The site on this phosphoesterase poses a mixed chemical problem. A helix exposes a greasy stretch of valine, leucine and alanine, acidic side chains lie right beside it, and a tryptophan and an arginine sit beyond those. A binder has to cover the nonpolar surface without stranding the charged groups away from water or a partner. The structures and binding effects described here are all model predictions, so experiments might tell a different story.

Target sequence: MLLVAVSDSHDNIAAIKKLGDALRSRGVSLVIHAGDWVSPFTARFLREAVGEGVRVVGVWGNNEGERPYFLEVAKKFNVEIAGDAAELEVAGRKIAVYHGTSPVLLKALAESGLYDIVIYGHTHQAVIEKRGRTLVVNPGELCGCLTGRSSYALINVEKLEVDLIYLT

Starting nanobody (VHH): QVQLVESGGGLVQAGGSLRLSCVVSGSPSGLIIYGWYRQAPGKQRELVAAILERGGTVYVDSVKGRFTISKDNAKKTVYLQMNSLKPEDTADYFCNLAMLGLEEEHVWGQGTQVTVSS

Co-folded model of the target and the binder:
């Protein structure tokens, strides 16, 4: 099973469309957005980019200012918003998603030993590391707005293998 | 409304033990992380240990092997067992509950003082 992690899209609709183009031929089952979408309409554009056969799950970052309206748009486009954190079980793997606004809470999730995969964002820096049994992934920024490079993470869930991919 | 009440602090000699208790009232929701933090005079408040609602635990390096965080769901109580206490463990100890739901919420207790004499 292939999972794509993104974060920090910050209203970059062109990057969302490029992501969709990159994913069209890869058989991706799940897209996780680790927060800082910003505008509600990015839920629509992400759905349109990845198509109807892909599950989309997201969390809040620290920049969503219109959350009630965001939830309405997300529901219309079958985008699941779990709030500040998500817990998922996928292909027998336990996954936590948290934007990382609190470094202490991120540490607790990443080092608890409860999860196979922890996905975060916030820093705009791509990170792939292991903390004990847990694969800890920041996919970097989809927006490319702070580093100049747009990225996402492609995760083989069963194998716990991660590729960091740049859209530039 | 969620509230936290700490107890169990006091004065103890180096090498001694204390058990802190944090009684949780109300009905917390979301992804729940319980934490013990401490603040020494002139220092910033820092994490000591955390326990997730589903049982995973985290410790800072300075307390690993000496402190144990646990919870009793029936009593709605989070414990910090502190063994082999050192003077550098002297601080105010605070219970925290983080709720990660549609909004991130933190609840703090009032604190309980631990003083470790040499």
């Amino acid at each position: 099973m292939l999972l794509v992690a993104v974060s920090d899209s910050h209203d970059n609709i062109a990057a969302i469309k490029k992501l969709g183009d990159a994913l069209r031929s890869r058989g991706v089952s799940l897209v996780i957005h680790a927060g800082d979408w910003v505008s509600p309409f990015t839920a629509r554009f992400l759905r349109e980019a990845v198509g109807e056969g892909v599950r989309v799950v997201g969390v809040w970052g620290n920049n969503e200012g219109e959350r009630p309206y965001f939830l309405e748009v997300a529901k219309k486009f079958n985008v699941e918003i779990a709030g500040d954190a998500a817990e998922l079980e996928v292909a027998g793997r336990k996954i936590a998603v948290y934007h990382g606004t609190s470094p202490v809470l991120l540490k607790a999730l990443a080092e608890s030993g409860l999860y196979d995969i922890v996905i975060y964002g916030h820093t705009h820096q791509a990170v792939i590391e292991k903390r004990g049994r847990t694969l800890v992934v920041n996919p970097g920024e989809l927006c490319g707005c702070l580093t100049g490079r747009s990225s996402y993470a492609l995760i083989n869930v069963e194998k716990l293998e991660v590729d960091l991919i740049y859209l530039t | 409304q969620v509230q936290l009440v700490e107890s169990g602090g006091g004065l103890v000699q180096a090498g001694g033990s204390l058990r802190l208790s944090c009684v949780v009232s109300g009905s917390p929701s979301g992804l729940i992380i319980y934490g013990w933090y401490r603040q020494a005079p002139g220092k910033q408040r820092e994490l000591v240990a955390a326990i997730l609602e589903r049982g995973g635990t985290v410790y800072v390096d300075s307390v690993k092997g000496r402190f144990t965080i646990s919870k009793d769901n029936a009593k709605k109580t989070v414990y910090l067992q502190m063994n082999s206490l050192k003077p550098e463990d002297t601080a105010d100890y605070f219970c925290n509950l983080a709720m990660l739901g549609l909004e991130e919420e933190h609840v703090w207790g009032q604190g309980t003082q631990v003083t470790v004499s040499s």

Numbering runs sequentially along each chain, with no antibody scheme. At the start, the binder's Leu31 and Ile33 in CDR1, Leu52 and Val58 in CDR2, and framework Tyr37 and Leu47 covered the target helix from Val104 to Ser112. Binder Arg54 formed a salt bridge with target Glu87, and CDR3 ran past target Asp84, making backbone hydrogen bonds. Each variant was built on the best design so far, called the reference, and compared with it.

L31R with L102I likely disfavored complex formation, and by a wide margin. Binder Leu31 had rested against target Glu87 and Leu109, while Leu102 in CDR3 made backbone hydrogen bonds to target Trp60 and Arg67. The variant could not be placed reliably, so there were no new contacts to inspect. Arginine might suit the glutamate but would also bring charge next to a leucine, although either substitution could have been responsible.

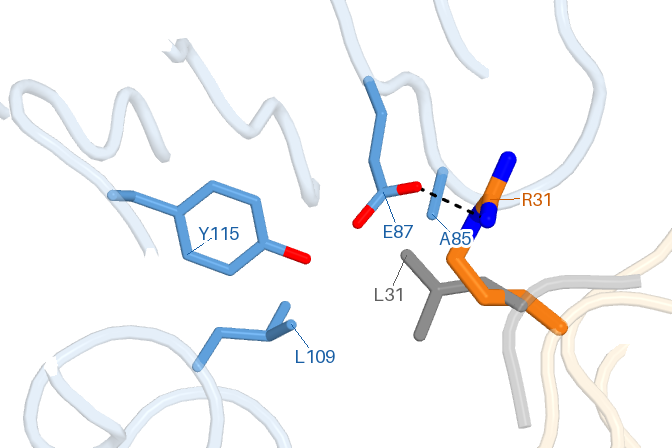
L31R is shown with the old side chain gray, the new one orange, and target Ala85, Glu87, Leu109 and Tyr115 blue. Only one of the repeated predictions is pictured each time, with dashes for its possible hydrogen bonds; only those that persist from model to model count as bonds in the text.

One would expect the L31P plus G101K variant to bind much more weakly than the reference. Gly101 in CDR3 had shared a main-chain hydrogen bond with target Asp84, and no trustworthy arrangement emerged after the change. Proline restricts the backbone and has less reach than leucine toward target Leu109, which is a plausible cost, but its effect could not be separated from the lysine's.

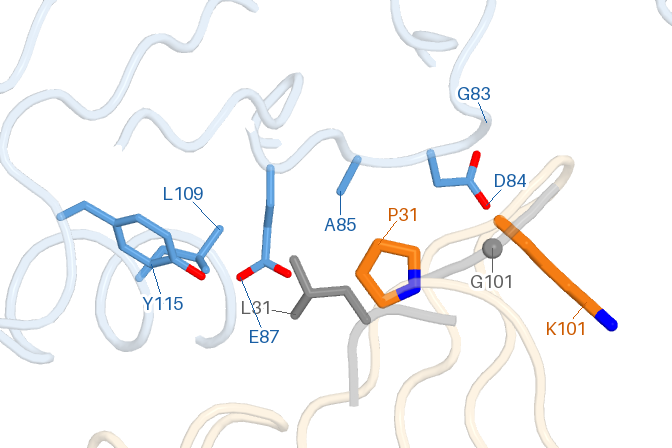
L31P and G101K are shown with target Gly83, Asp84, Glu87 and Leu109.

For L31W, R54H and L100V together, the model expected binding to fall sharply. These replaced the CDR1 leucine, the salt-bridging arginine and a CDR3 leucine that had touched target Asp84, Ala85, Tyr98 and Leu105. The resulting geometry was uncertain. Histidine is shorter than arginine and mostly neutral, so it would probably be a poor partner for target Glu87, whatever the two size changes added.

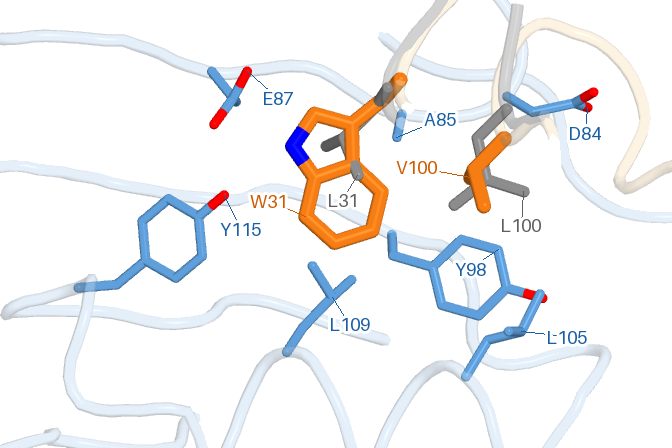
L31W and L100V are shown with the variant laid onto the earlier design's pose, near target Ala85, Glu87, Tyr98, Leu105 and Leu109.

Under L100M alone, predicted affinity went down. Methionine kept the leucine's contacts with target Ala85, Tyr98 and Leu105 but not Asp84, which binder Glu104 now leaned against. Binder Val58 also lost touch with target Ser112. A branched, less flexible side chain may fit this spot better, though the contact changes were modest.

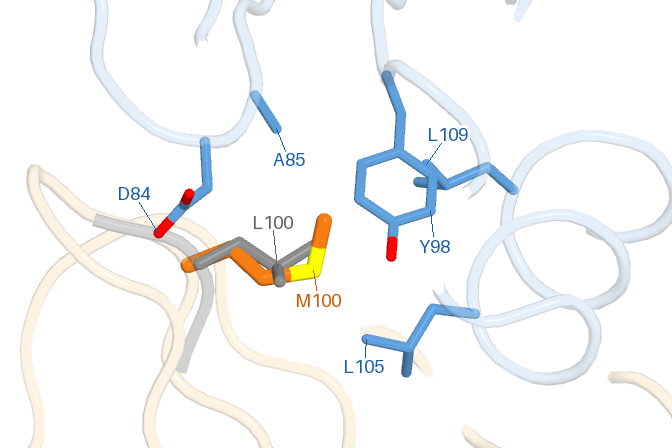
L100M is shown among target Asp84, Ala85, Tyr98 and Leu105.

The E104T variant looked, in the prediction, like a better binder than the reference. Glu104 in CDR3 had hydrogen-bonded to target Tyr98 and lain against Leu105. Threonine gave up both, kept the backbone bond to target Asp84 and added a side-chain hydrogen bond to it. Elsewhere, binder Ile33 parted from target Leu105, Leu100 from target Asp84, and the Leu102 backbone from target Arg67. Replacing a negative charge beside an aspartate with a hydroxyl donor presumably outweighed those losses, and this variant became the reference.

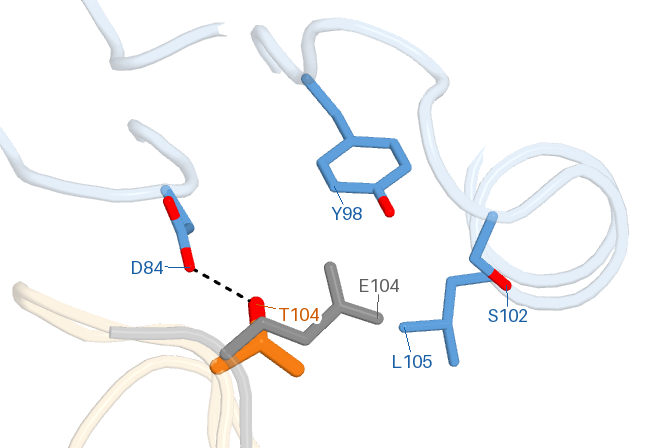
E104T is shown with target Asp84, Tyr98, Ser102 and Leu105.

Combining I33L, V58L and Y59E likely made complex formation far less favorable. Binder Ile33 had contacted target Ala108 and Leu109, Val58 had lain across target Lys107, Ala108, Glu111 and Ser112, and Tyr59 in CDR2 had only grazed that lysine. The model found no dependable binding mode. Even conservative swaps alter side-chain shape against a helix, but these could not be disentangled from the added charge.

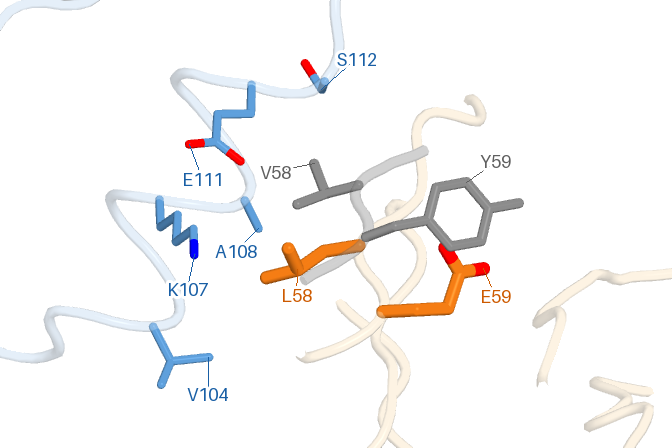
V58L and Y59E are shown beside target Lys107, Ala108, Glu111 and Ser112.

With L52D, one would expect a much weaker hold on the target. Leu52 in CDR2 had nestled among target Ala108, Ser112, Leu114 and Tyr115, and the aspartate version had no convincing placement. The likely reason is that a carboxylate pays heavily to shed its water in such a largely nonpolar recess, while also filling it less well.

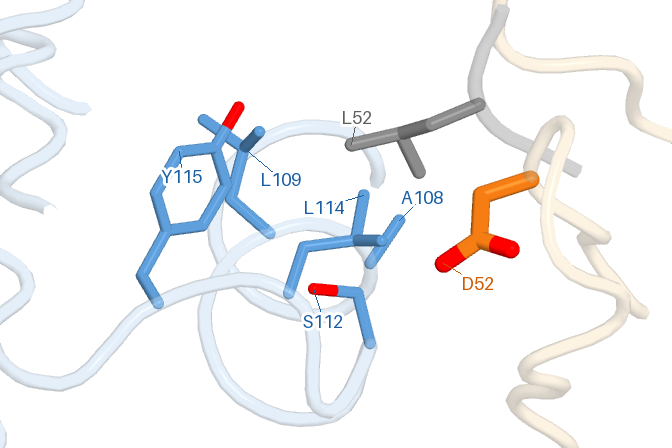
L52D is shown with target Ala108, Ser112, Leu114 and Tyr115.

For G56V, L100I and L102I, the model expected a steep drop in binding. Gly56 in CDR2 had just brushed target Ser112 and Leu114, Leu100 had sat against target Ala85, Tyr98 and Leu105, and the Leu102 backbone had bonded to target Trp60. No reliable contacts could be read for the variant. Valine may have crowded a turn suited to glycine, but that is only one candidate explanation.

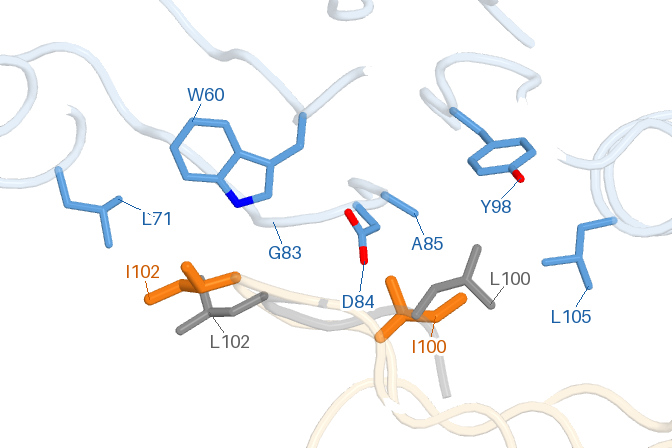
L102I and L100I are shown near target Trp60, Leu71, Asp84, Tyr98 and Leu105.

Under R54V, computed affinity went down a long way. Binder Arg54 had paired with target Glu87, and without it the model could not settle on a complex. Valine has neither the charge nor the length to make that salt bridge, so this single substitution suggests that the ion pair was an important anchor.

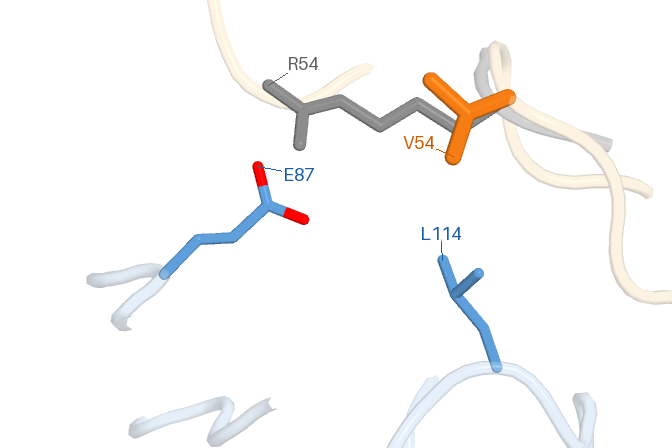
R54V is shown with target Glu87 and Leu114.

The G101R variant looked to the model like neither a better nor a worse binder. Arginine made the same main-chain hydrogen bond with target Asp84 as glycine had, and gained no side-chain contact. The position apparently worked through its backbone, and a positive charge earned nothing merely by being near an acidic patch. The reference kept glycine.

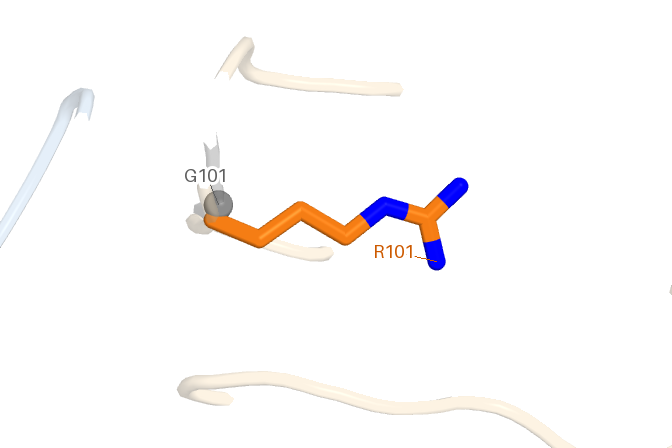
G101R is shown with no target residue close enough to be drawn.

L100I with E103Y likely favored complex formation. Isoleucine at binder position 100 kept target Ala85 and Leu105 and traded Tyr98 for Asp84, while binder Ala98 lost its contact with target Leu105. Glu103 in CDR3 had only skimmed target Arg67 and Asp84, and tyrosine skimmed just the aspartate. These contacts do not explain the gain, though removing another negative charge near Asp84 may have helped. Both substitutions were carried forward.

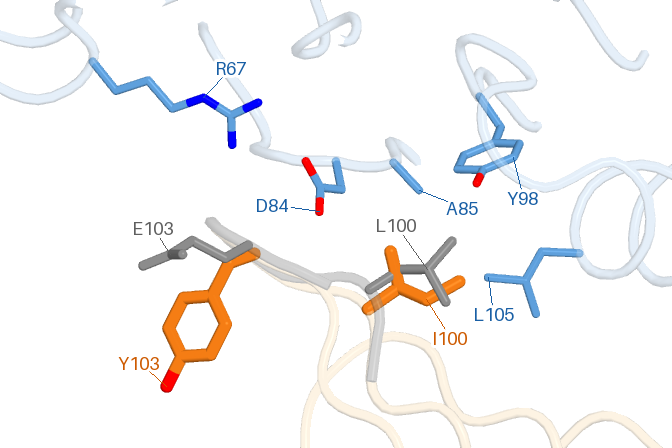
L100I and E103Y are shown with target Arg67, Asp84, Ala85, Tyr98 and Leu105.

One would expect the L102F variant to bind about as tightly as this reference. Phenylalanine retained the backbone bond to target Trp60 and laid its ring against Trp60, Leu71 and Gly83, while binder Arg54 lost a contact with target Leu114. The extra nonpolar contact brought no clear net benefit, and the substitution was not kept.

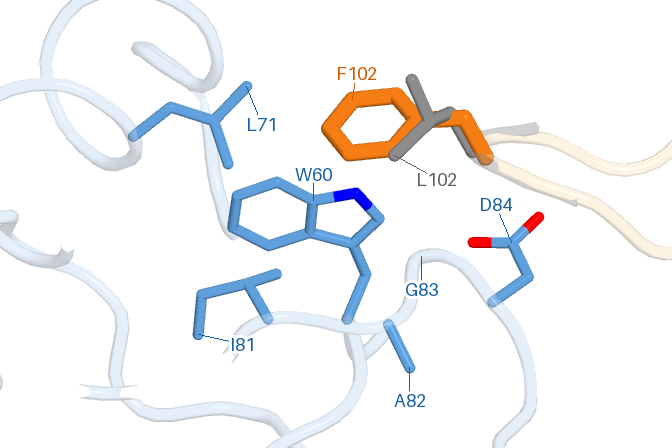
L102F is shown with target Trp60, Leu71, Gly83 and Asp84.

For L31V, G56A and L102N, the model expected binding to fall a great deal. The reference had binder Leu31 on target Glu87 and Leu109, Gly56 at the edge of target Ser112, and the Leu102 backbone bonded to target Trp60. The variant's position was too uncertain to compare. A shorter CDR1 side chain, a lost glycine or a polar amide near the tryptophan could each have contributed.

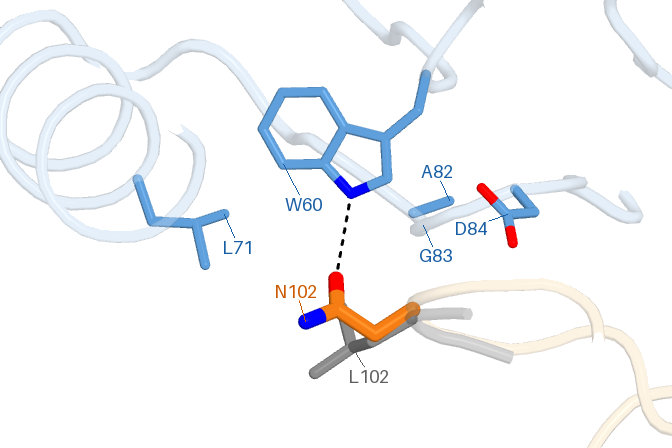
L102N is shown near target Trp60, Leu71, Gly83 and Asp84.

Under V58F, I100L and L102F, predicted affinity went up. Binder Phe58 lay on target Lys107, Ala108 and Glu111, without valine's contact to Ser112. The restored Leu100 touched target Ala85 and Tyr98, giving up Asp84 and Leu105. Phe102 now packed against target Trp60, Arg67, Pro68 and Leu71, with backbone bonds to both Trp60 and Arg67. The neighbors shifted too: binder Leu31 reached target Ala85, while Ile33 and Leu52 left target Ala108 and picked up Leu105 and Leu109, respectively. Since L102F alone had been neutral, the gain presumably came from the other substitutions or from the combination. All three entered the reference.

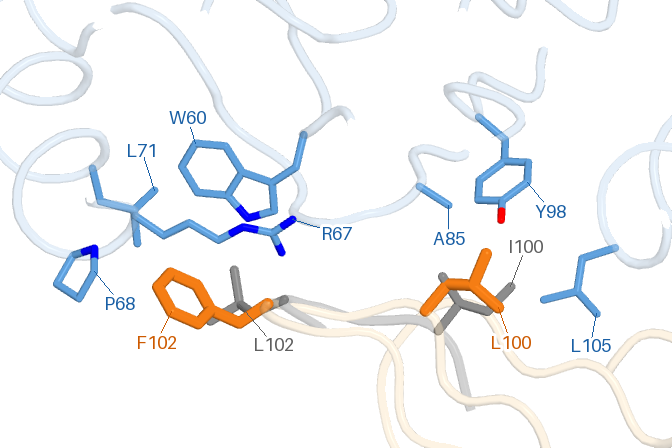
L102F and I100L are shown with target Trp60, Arg67, Pro68, Leu71, Ala85 and Tyr98.

R54P with T104E likely disfavored complex formation strongly. Proline at binder position 54 touched target Leu114 but offered no salt bridge to Glu87. Glutamate at 104 kept the backbone bond to target Asp84, but its side chain bonded to Tyr98 instead of the aspartate. Both losses agreed with the earlier single substitutions at these positions, although their shares here were unknown.

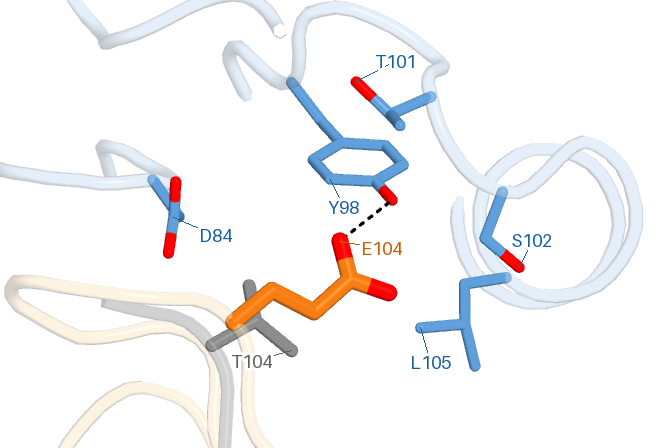
T104E is shown with target Asp84, Tyr98, Thr101, Ser102 and Leu105.

One would expect the F102L plus T104E variant to bind far more weakly than the reference. Leucine preserved the backbone bonds to target Trp60 and Arg67 but lost the ring's packing against those residues, Pro68 and Leu71. Glutamate again exchanged the side-chain bond to target Asp84 for one to Tyr98. The backbone bonds at both positions survived, which points to the side chains as the source of the difference.

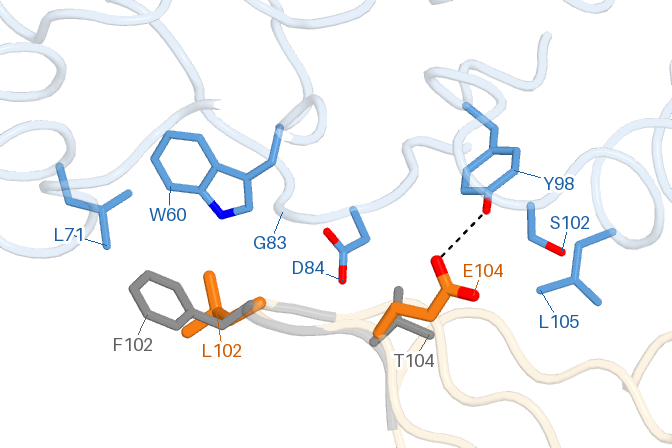
F102L and T104E are shown with target Trp60, Leu71, Asp84 and Tyr98.

For F58W with Y103G, the model expected binding to hold roughly level. Tryptophan covered the same target residues as phenylalanine and added a hydrogen bond to Glu111. Glycine gave up the contact that Tyr103 had by then formed with target Arg67 and made a backbone bond to Asp84. Binder Phe102 gained target Ile81, Ala82 and Gly83, but lost its backbone bonds to Trp60 and Arg67 and its packing on Arg67. The gains and losses may have cancelled, and the reference stayed as it was.

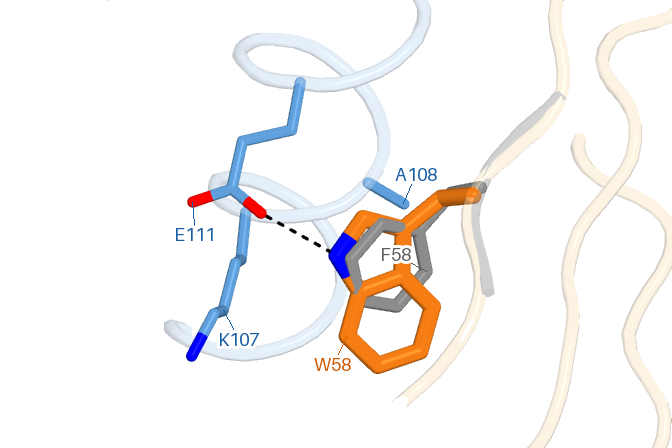
F58W is shown with target Lys107, Ala108 and Glu111.

The best design overall therefore carried V58F, L102F, E103Y and E104T, with position 100 back at leucine. It was predicted to bind far better than the starting nanobody, and its interface was modelled with confidence.

Final sequence: QVQLVESGGGLVQAGGSLRLSCVVSGSPSGLIIYGWYRQAPGKQRELVAAILERGGTFYVDSVKGRFTISKDNAKKTVYLQMNSLKPEDTADYFCNLAMLGFYTEHVWGQGTQVTVSS

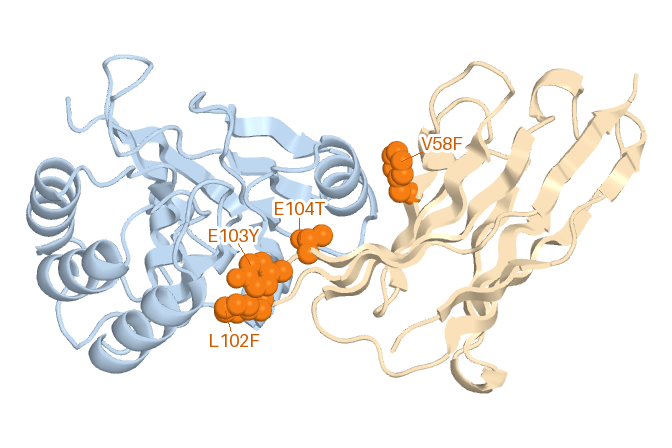
The whole final complex is shown with the target pale blue, the binder pale orange, and the side chains that differ from the start as orange spheres.

The predictions favor a binder that covers the target helix with nonpolar side chains and meets the neighboring acids with suitable partners. The clearest evidence supports Leu52 in the recess by target Leu114 and Tyr115, Arg54 opposite target Glu87, and a small hydroxyl donor, Thr104, beside target Asp84. Binder Leu31 and Ile33 look worth keeping, though they were only changed alongside other residues. Position 100 appears to prefer leucine or isoleucine to methionine. Aromatic rings at 58, against the helix, and at 102, against target Trp60 and Leu71, were favored as part of a combination. Positions 101 and 103 look more permissive, with 101 contributing through its backbone. The things to avoid are an acidic residue at 52, loss of the long positive side chain at 54, and a glutamate at 104 next to the target's Asp84.